# Antibody substitutions at a helix-and-loop site on PCC1

The site on PCC1, an EKC/KEOPS complex subunit from Debaryomyces hansenii, mixes aliphatic side chains with charged and polar ones across helices and a loop. A binder must cover the nonpolar surface while leaving nearby polar groups with partners or access to water.

Target sequence: MTTQTITDEKLSHQVSINIPFESEKQASIACNSLSPDLILRSTELSVSCRSSDRNLICEFSGSSDRVIRVAISSVIDNLKTIIECMDEFDAKEDVIFTEA

Starting antibody Fv: VH: EVQLVQSGAEVKKPGSSVKVSCKASGGSLDDYYVSWVRQAPGQGLEWMGGIVPILDKTNYAQKFQGRVTITADESTSTAYMELSSLRSEDTAVYYCARGNILSPLVEIWGQGTLVTVSS VL: NFMLTQPHSVSESPGKTVTISCTRSSGRINILGLYWYQQRPGSAPTTVIYRGIQRRSGVPDRFSGSIDSSSNSASLTISGLKTEDEADYYCQSLDSSAQTGVFGGGTKLTVL

Folding the sequences together gives this model.
Amino acid sequence: MTTQTITDEKLSHQVSINIPFESEKQASIACNSLSPDLILRSTELSVSCRSSDRNLICEFSGSSDRVIRVAISSVIDNLKTIIECMDEFDAKEDVIFTEA
Amino acid sequence: EVQLVQSGAEVKKPGSSVKVSCKASGGSLDDYYVSWVRQAPGQGLEWMGGIVPILDKTNYAQKFQGRVTITADESTSTAYMELSSLRSEDTAVYYCARGNILSPLVEIWGQGTLVTVSS
Amino acid sequence: NFMLTQPHSVSESPGKTVTISCTRSSGRINILGLYWYQQRPGSAPTTVIYRGIQRRSGVPDRFSGSIDSSSNSASLTISGLKTEDEADYYCQSLDSSAQTGVFGGGTKLTVL
Repeated sequence: MTTQTITDEKLSHQVSINIPFESEKQASIACNSLSPDLILRSTELSVSCRSSDRNLICEFSGSSDRVIRVAISSVIDNLKTIIECMDEFDAKEDVIFTEA
Repeated sequence: EVQLVQSGAEVKKPGSSVKVSCKASGGSLDDYYVSWVRQAPGQGLEWMGGIVPILDKTNYAQKFQGRVTITADESTSTAYMELSSLRSEDTAVYYCARGNILSPLVEIWGQGTLVTVSS
Repeated sequence: NFMLTQPHSVSESPGKTVTISCTRSSGRINILGLYWYQQRPGSAPTTVIYRGIQRRSGVPDRFSGSIDSSSNSASLTISGLKTEDEADYYCQSLDSSAQTGVFGGGTKLTVL
């Protein structure tokens, strides 16, 4: 987990999470499955995800540590579901695939 | 474990307003997406709007924009939904519902509050 | 803007298996943004499946959810049907552009 300061005045707290996967395809699938659930955007919280190589990178910006902690917890719960689907359906990859 | 406990049934006249409360027992509402969903007699579920109290963020369905106000009180773990300019077609059971902070989808339902609008 | 289409009703005998479909009319169905609710007569709904496949605590493992990307649909499957499963079942999908949760029309399950 990597932390860095964001320049947005209202979103002064920032956390970045880097999650490695076994392949670029898995990281991309995780990103695409996760991104639709990150629609909530406000002046108090921003969450975004991207894939790079085999990594899923999720960036959290918030007005307080509490807001960031709650957002991270929700993303982790979603990731557990995605990873469970990948393990359960390795031979049937289209079950969890979505395109943005 | 966590229960959403709503205020009791109400009978209202057309043109008036109703305010329904929803209190979390054994938990919190502040860091969750709290939604209001209604169900007219014999009909399906209809999403009305919601609030994320910690973000002070509200969203309303277009159909209810201008008539519904959703608020929350952090100190009492209570959310409120107020619907104004009531009409007979607003007769329904009104549910509060709790999901995670990122999404209006429901994990925990309140017991429902019947609001009857009649002259 | 999209609709979720469910069959109006389904019926099956105790001990058998039923599948209730939920088809999204536009935009890709997303497993994380797909929930299922059970509403018994006279009662509030309860969440039975969240995130497309996850059972809520206390929901029997004979309830399962799945997604079919090719038909842009989700399914709720109930095996070993019991008379207590007789209820209305609703799917709900996230509308990311409107930031709302769209409900399907509901399916009445009758256990004969």

All structures and effects on binding are computational predictions, not measurements. Numbering is sequential along each chain. Binder residues carry the prefix VH or VL, and unprefixed residues belong to PCC1. Each design is built on and compared with the template, the best design so far.

## VH D31F

VH D31F, in CDR-H1, is predicted to impair binding. The aspartate rests against Val70, whereas the phenylalanine also reaches Arg66 and Val67. However, VH Ile54 loses Arg66, and VH Leu55 loses Leu40 and Val67, suggesting that the ring displaces neighboring CDR-H2 packing.

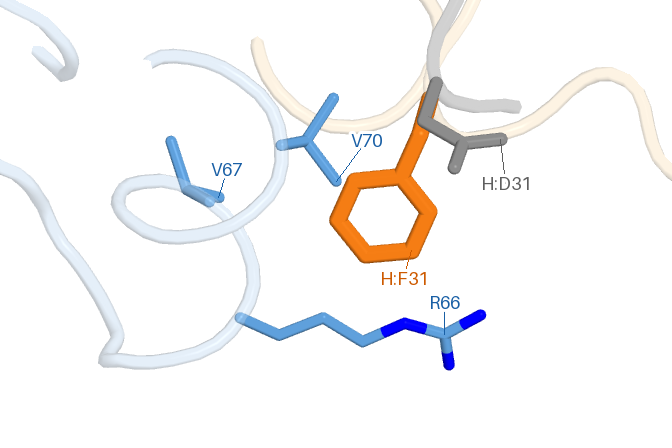
VH D31F beside Arg66, Val67 and Val70, with the old side chain gray, the new one orange and target residues blue. Dashes in these pictures mark polar contacts in a single prediction; the text goes by what most predictions agree on, which may be fewer bonds.

## VH I54Y and VL S96Y

Together, VH I54Y and VL S96Y are predicted to impair binding severely. VH Tyr54 keeps Arg66 and Val67 and adds a hydrogen bond to Ser64, while VL Tyr96, in CDR-L3, trades Ile39 for Pro36. VH Leu55 and VH Lys57 both leave Leu40. The rings may be hard to accommodate, though neither can be blamed individually.

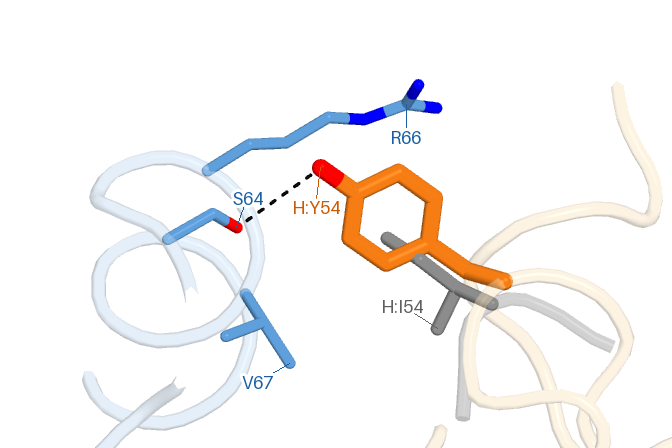
VH I54Y with Ser64, Arg66 and Val67.

## VL R51K, D95V and Q99L

The combination of VL R51K, D95V and Q99L is predicted to impair binding. In CDR-L2, lysine keeps the arginine's hydrogen bond to Asn78 and contact with Thr81, but no longer packs against Asp77 or Asn78. VL Leu99 gives up a hydrogen bond to the Ile39 backbone for contact with Leu40, and VL Val95 only grazes the target's Glu99. Either loss could contribute.

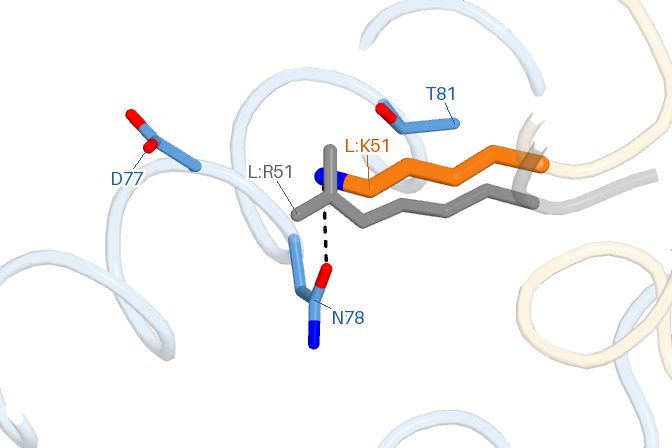
VL R51K with Asp77, Asn78 and Thr81.

## VL Q99E

VL Q99E, in CDR-L3, is predicted to improve binding, and this design becomes the template. The glutamine packs against Ile39 and hydrogen-bonds to its backbone, whereas the glutamate only brushes Ile39 and Leu40. These contacts do not explain the gain, although attraction to nearby Arg41 is a possibility.

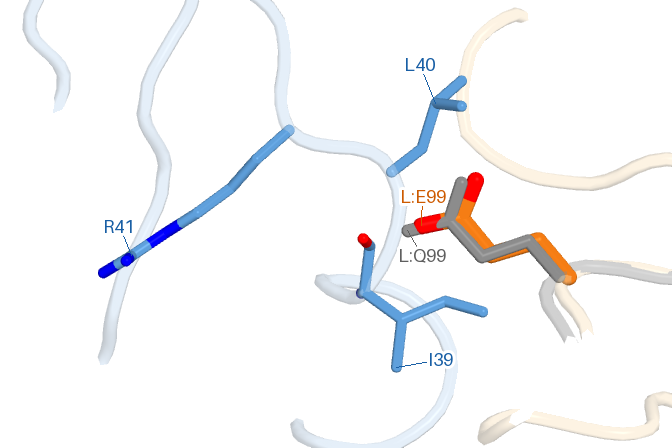
VL Q99E with Ile39, Leu40 and Arg41.

## VH D31Q

Predicted binding is essentially unchanged by VH D31Q, so the template stays. In this template, VH Asp31 forms a salt bridge with Arg66 as well as touching Val70. Glutamine keeps only the latter contact. New packing against Ile39 and Leu40 elsewhere may offset the loss, or the bridge may contribute little.

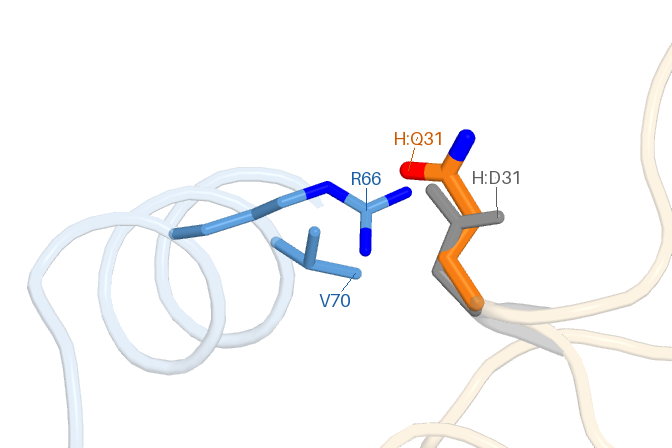
VH D31Q with Arg66 and Val70.

## VH Y33W with VL Q54N and E99V

Combining VH Y33W with VL Q54N and E99V leaves predicted binding about level, and none is retained. VH Trp33 loses the tyrosine's contact with Leu40, and the shorter VL Asn54 hydrogen-bonds to Thr81 but no longer to Glu84. VL Val99 gains packing against Leu38 and Ile39. The antibody also shifts on the target, so the result may conceal opposing effects.

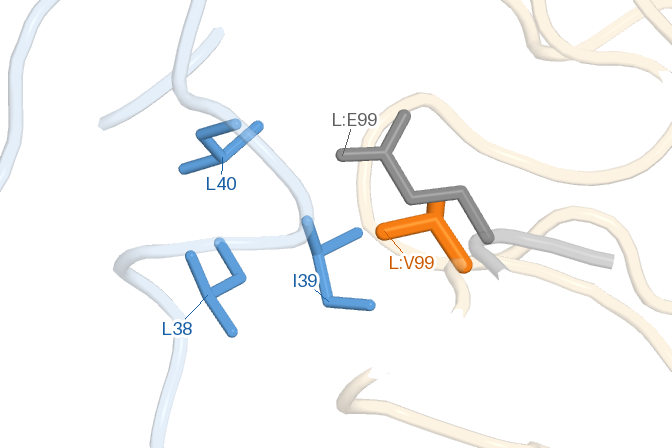
VL E99V with Leu38, Ile39 and Leu40.

## VL N30H

VL N30H, in CDR-L1, has little predicted effect on binding, and the template is unchanged. Like asparagine, histidine touches Pro36 and hydrogen-bonds to the Ser33 backbone. It adds packing against Ser33 and Phe97 and a hydrogen bond to Asp37. Hydrogen bonds lost elsewhere, to Thr81 and the Val95 backbone, may cancel these gains.

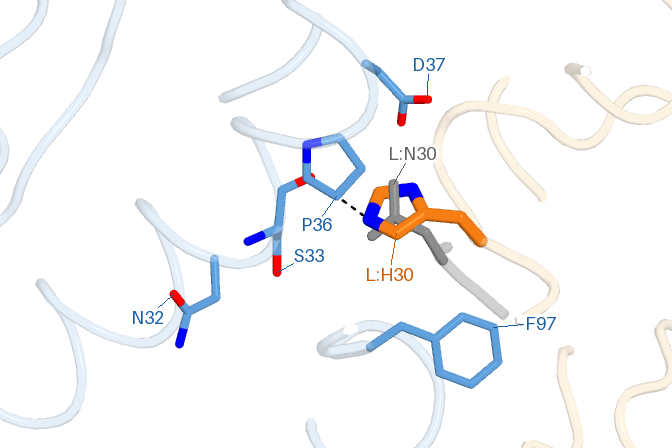
VL N30H with Asn32, Ser33, Pro36, Asp37 and Phe97.

## VH D31I with VL R51Y and S96Y

A design carrying VH D31I with VL R51Y and S96Y is predicted to impair binding greatly. VH Ile31 keeps Val70 but cannot form the Arg66 salt bridge. VL Tyr51 still bonds to Asn78 but lacks the arginine's hydrogen bonds to Thr81 and the Asp77 backbone. VL Tyr96 extends from Ile39 to Leu38 and the target's Glu99, apparently without making up for the polar losses.

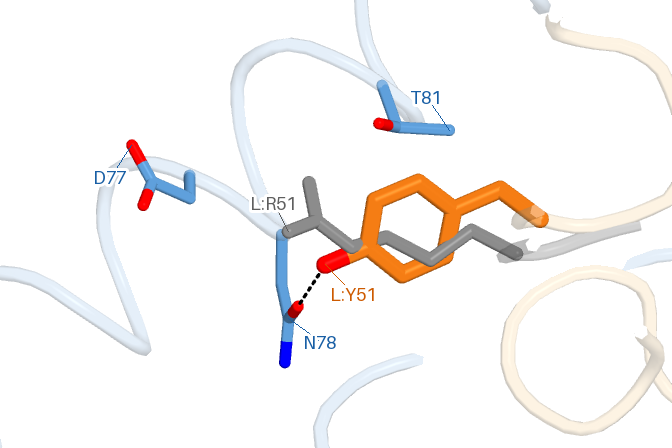
VL R51Y with Asp77, Asn78 and Thr81.

## VH D31W

On its own, VH D31W is predicted to impair binding sharply. Tryptophan lies against Arg66 and Val70, but both this position and VH Asp30 lose their salt bridges to Arg66. CDR-H2 also loses contacts with Arg66 and Val67, as it does with phenylalanine. Since neutral glutamine is tolerated, aromatic bulk is a likelier cause than lost charge alone.

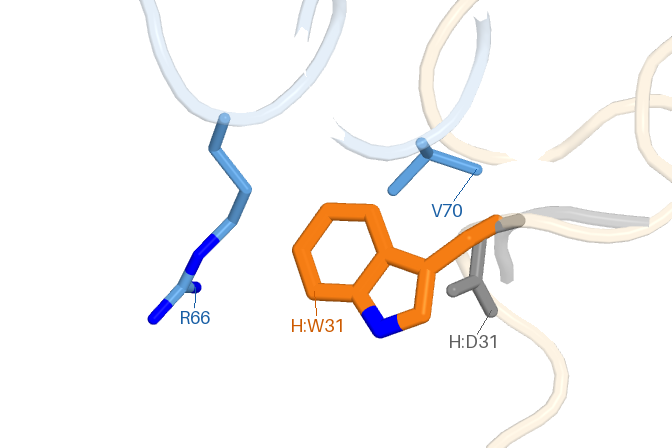
VH D31W with Arg66 and Val70.

## VL L32Y

VL L32Y, in CDR-L1, is predicted to impair binding. The leucine sits among Leu34, Asn78, Thr81 and Ile82. Tyrosine instead meets Asn32, Ser33, Pro36 and Phe97 and hydrogen-bonds to Glu93, while the antibody moves and loses its CDR-H1 salt bridges to Arg66. The original niche probably cannot hold the larger ring.

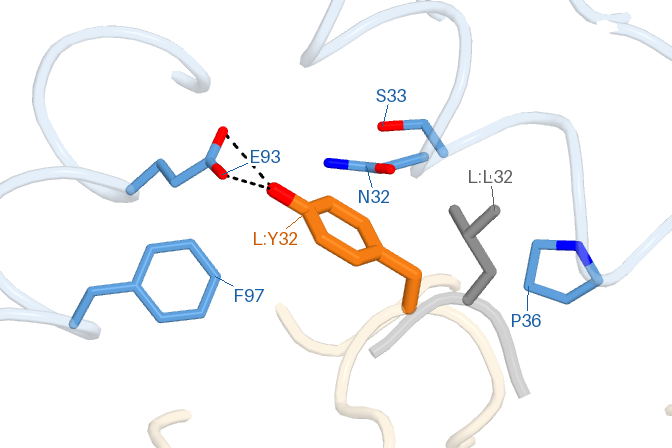
VL L32Y with Asn32, Ser33, Pro36, Glu93 and Phe97, the old binder superimposed on the new pose.

## VH D30S

With VH D30S, predicted binding stays about the same, and the substitution is not adopted. Serine replaces the salt bridge to Arg66 with a hydrogen bond, suggesting that a small neutral partner suffices here.

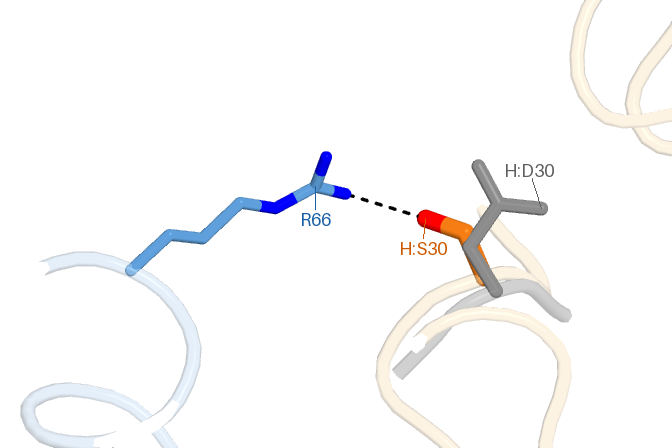
VH D30S with Arg66.

## VH N100H and L102R

In CDR-H3, VH N100H and L102R together are predicted to impair binding severely. Where asparagine only skims Ser74 and Asn78, histidine packs against Ser74 and bonds to its backbone. VH Arg102 leaves Ser74 for Asp37 and Leu38, bonding to the Asp37 backbone, and VH Asp31 loses its salt bridge. Placing a charge near aliphatic residues may be costly, but the substitutions are not tested separately.

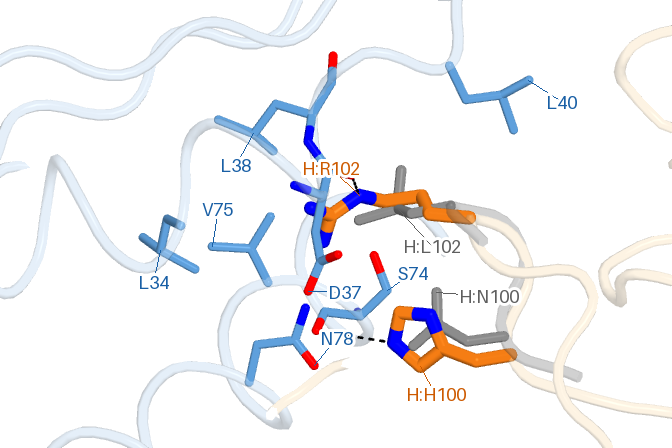
VH L102R and N100H with Leu34, Asp37, Leu38, Leu40, Ser74, Val75 and Asn78.

## VH L102F and VL N30H

Pairing VH L102F with VL N30H is predicted to improve binding slightly, and both enter the template. Leucine contacts only Ser74, whereas phenylalanine also reaches Ile39, Ala71 and Val75. VL His30 keeps the Ser33 backbone bond and packs against Ser33 and Leu38 instead of Pro36. Because the histidine alone is neutral, the ring's nonpolar packing plausibly supplies the gain, though the two may cooperate.

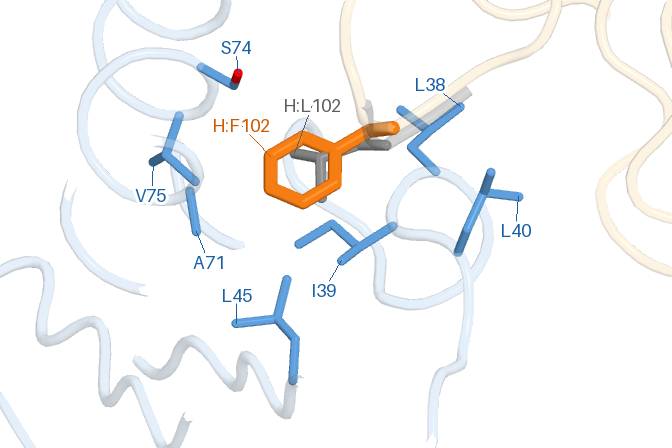
VH L102F with Leu38, Ile39, Leu40, Leu45, Ala71, Ser74 and Val75.

## VL R28N and E99M

VL R28N with E99M is predicted to impair binding. VL Asn28 exchanges a salt bridge with the target's Glu99 for a hydrogen bond to Thr98. VL Met99 keeps contact with Leu40 but loses the hydrogen bond that glutamate makes to the Arg41 backbone in this template. Removing either charged group could account for the decline.

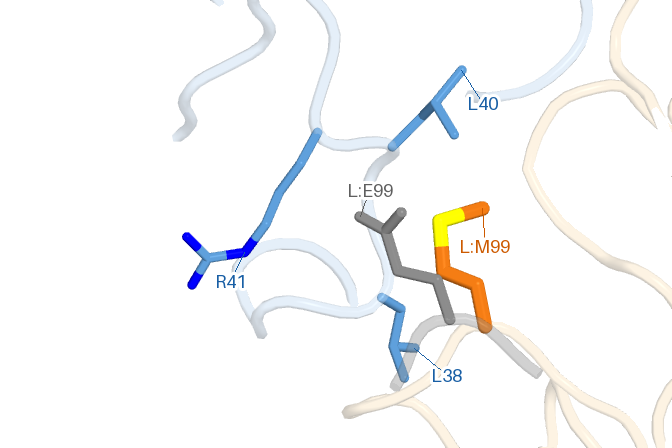
VL E99M with Leu38, Leu40 and Arg41.

## VH D31E, I54L and N100D

Jointly, VH D31E, I54L and N100D are predicted to improve binding, and all are kept. The longer VH Glu31 retains Val70 and forms salt bridges with Arg69 as well as Arg66. VH Leu54 adds Val70 to its contacts with Arg66 and Val67. VH Asp100 gains a hydrogen bond to Ser74, although it approaches the like-charged Asp77. These modest changes appear to refine the fit, but their shares are unresolved.

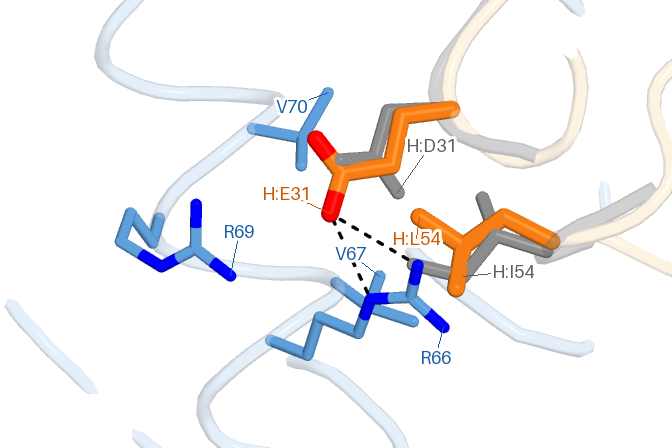
VH I54L and D31E with Arg66, Val67, Arg69 and Val70.

## The final design

The best design combines VH D31E, I54L, N100D and L102F with VL N30H and Q99E. It is predicted to bind far better than the starting antibody, and its interface is modelled with confidence.

Final sequence: VH: EVQLVQSGAEVKKPGSSVKVSCKASGGSLDEYYVSWVRQAPGQGLEWMGGIVPLLDKTNYAQKFQGRVTITADESTSTAYMELSSLRSEDTAVYYCARGDIFSPLVEIWGQGTLVTVSS VL: NFMLTQPHSVSESPGKTVTISCTRSSGRIHILGLYWYQQRPGSAPTTVIYRGIQRRSGVPDRFSGSIDSSSNSASLTISGLKTEDEADYYCQSLDSSAETGVFGGGTKLTVL

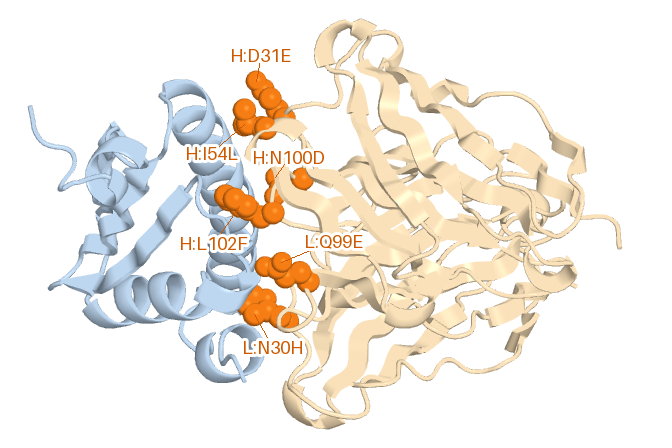
The final complex, with the target pale blue, the binder pale orange and side chains that differ from the start as orange spheres.

## What the predictions favor

Around Arg66 and Arg69, the predictions favor acidic or neutral polar side chains at VH 30 and 31, with glutamate at VH 31 reaching both arginines. Aliphatic residues at VH 54, 55 and 101 cover Val67 and Val70, while phenylalanine at VH 102 spans the nonpolar surface from Ile39 and Leu45 to Ala71.

In VL, they favor leucine at 32 against Thr81 and Ile82, and glutamate at 99, which forms a salt bridge with Arg41 in the final model. VL Arg51 and VL Gln54 supply hydrogen bonds along Asn78, Thr81 and Glu84.

The clearest substitutions to avoid are aromatic rings at VH 31 and tyrosine at VL 32. Tyrosine at VH 54, VL 51 or VL 96 and arginine at VH 102 are also suspect, though they appear only in combinations. Added bulk seems useful only where it fills nonpolar space without displacing the surrounding contacts.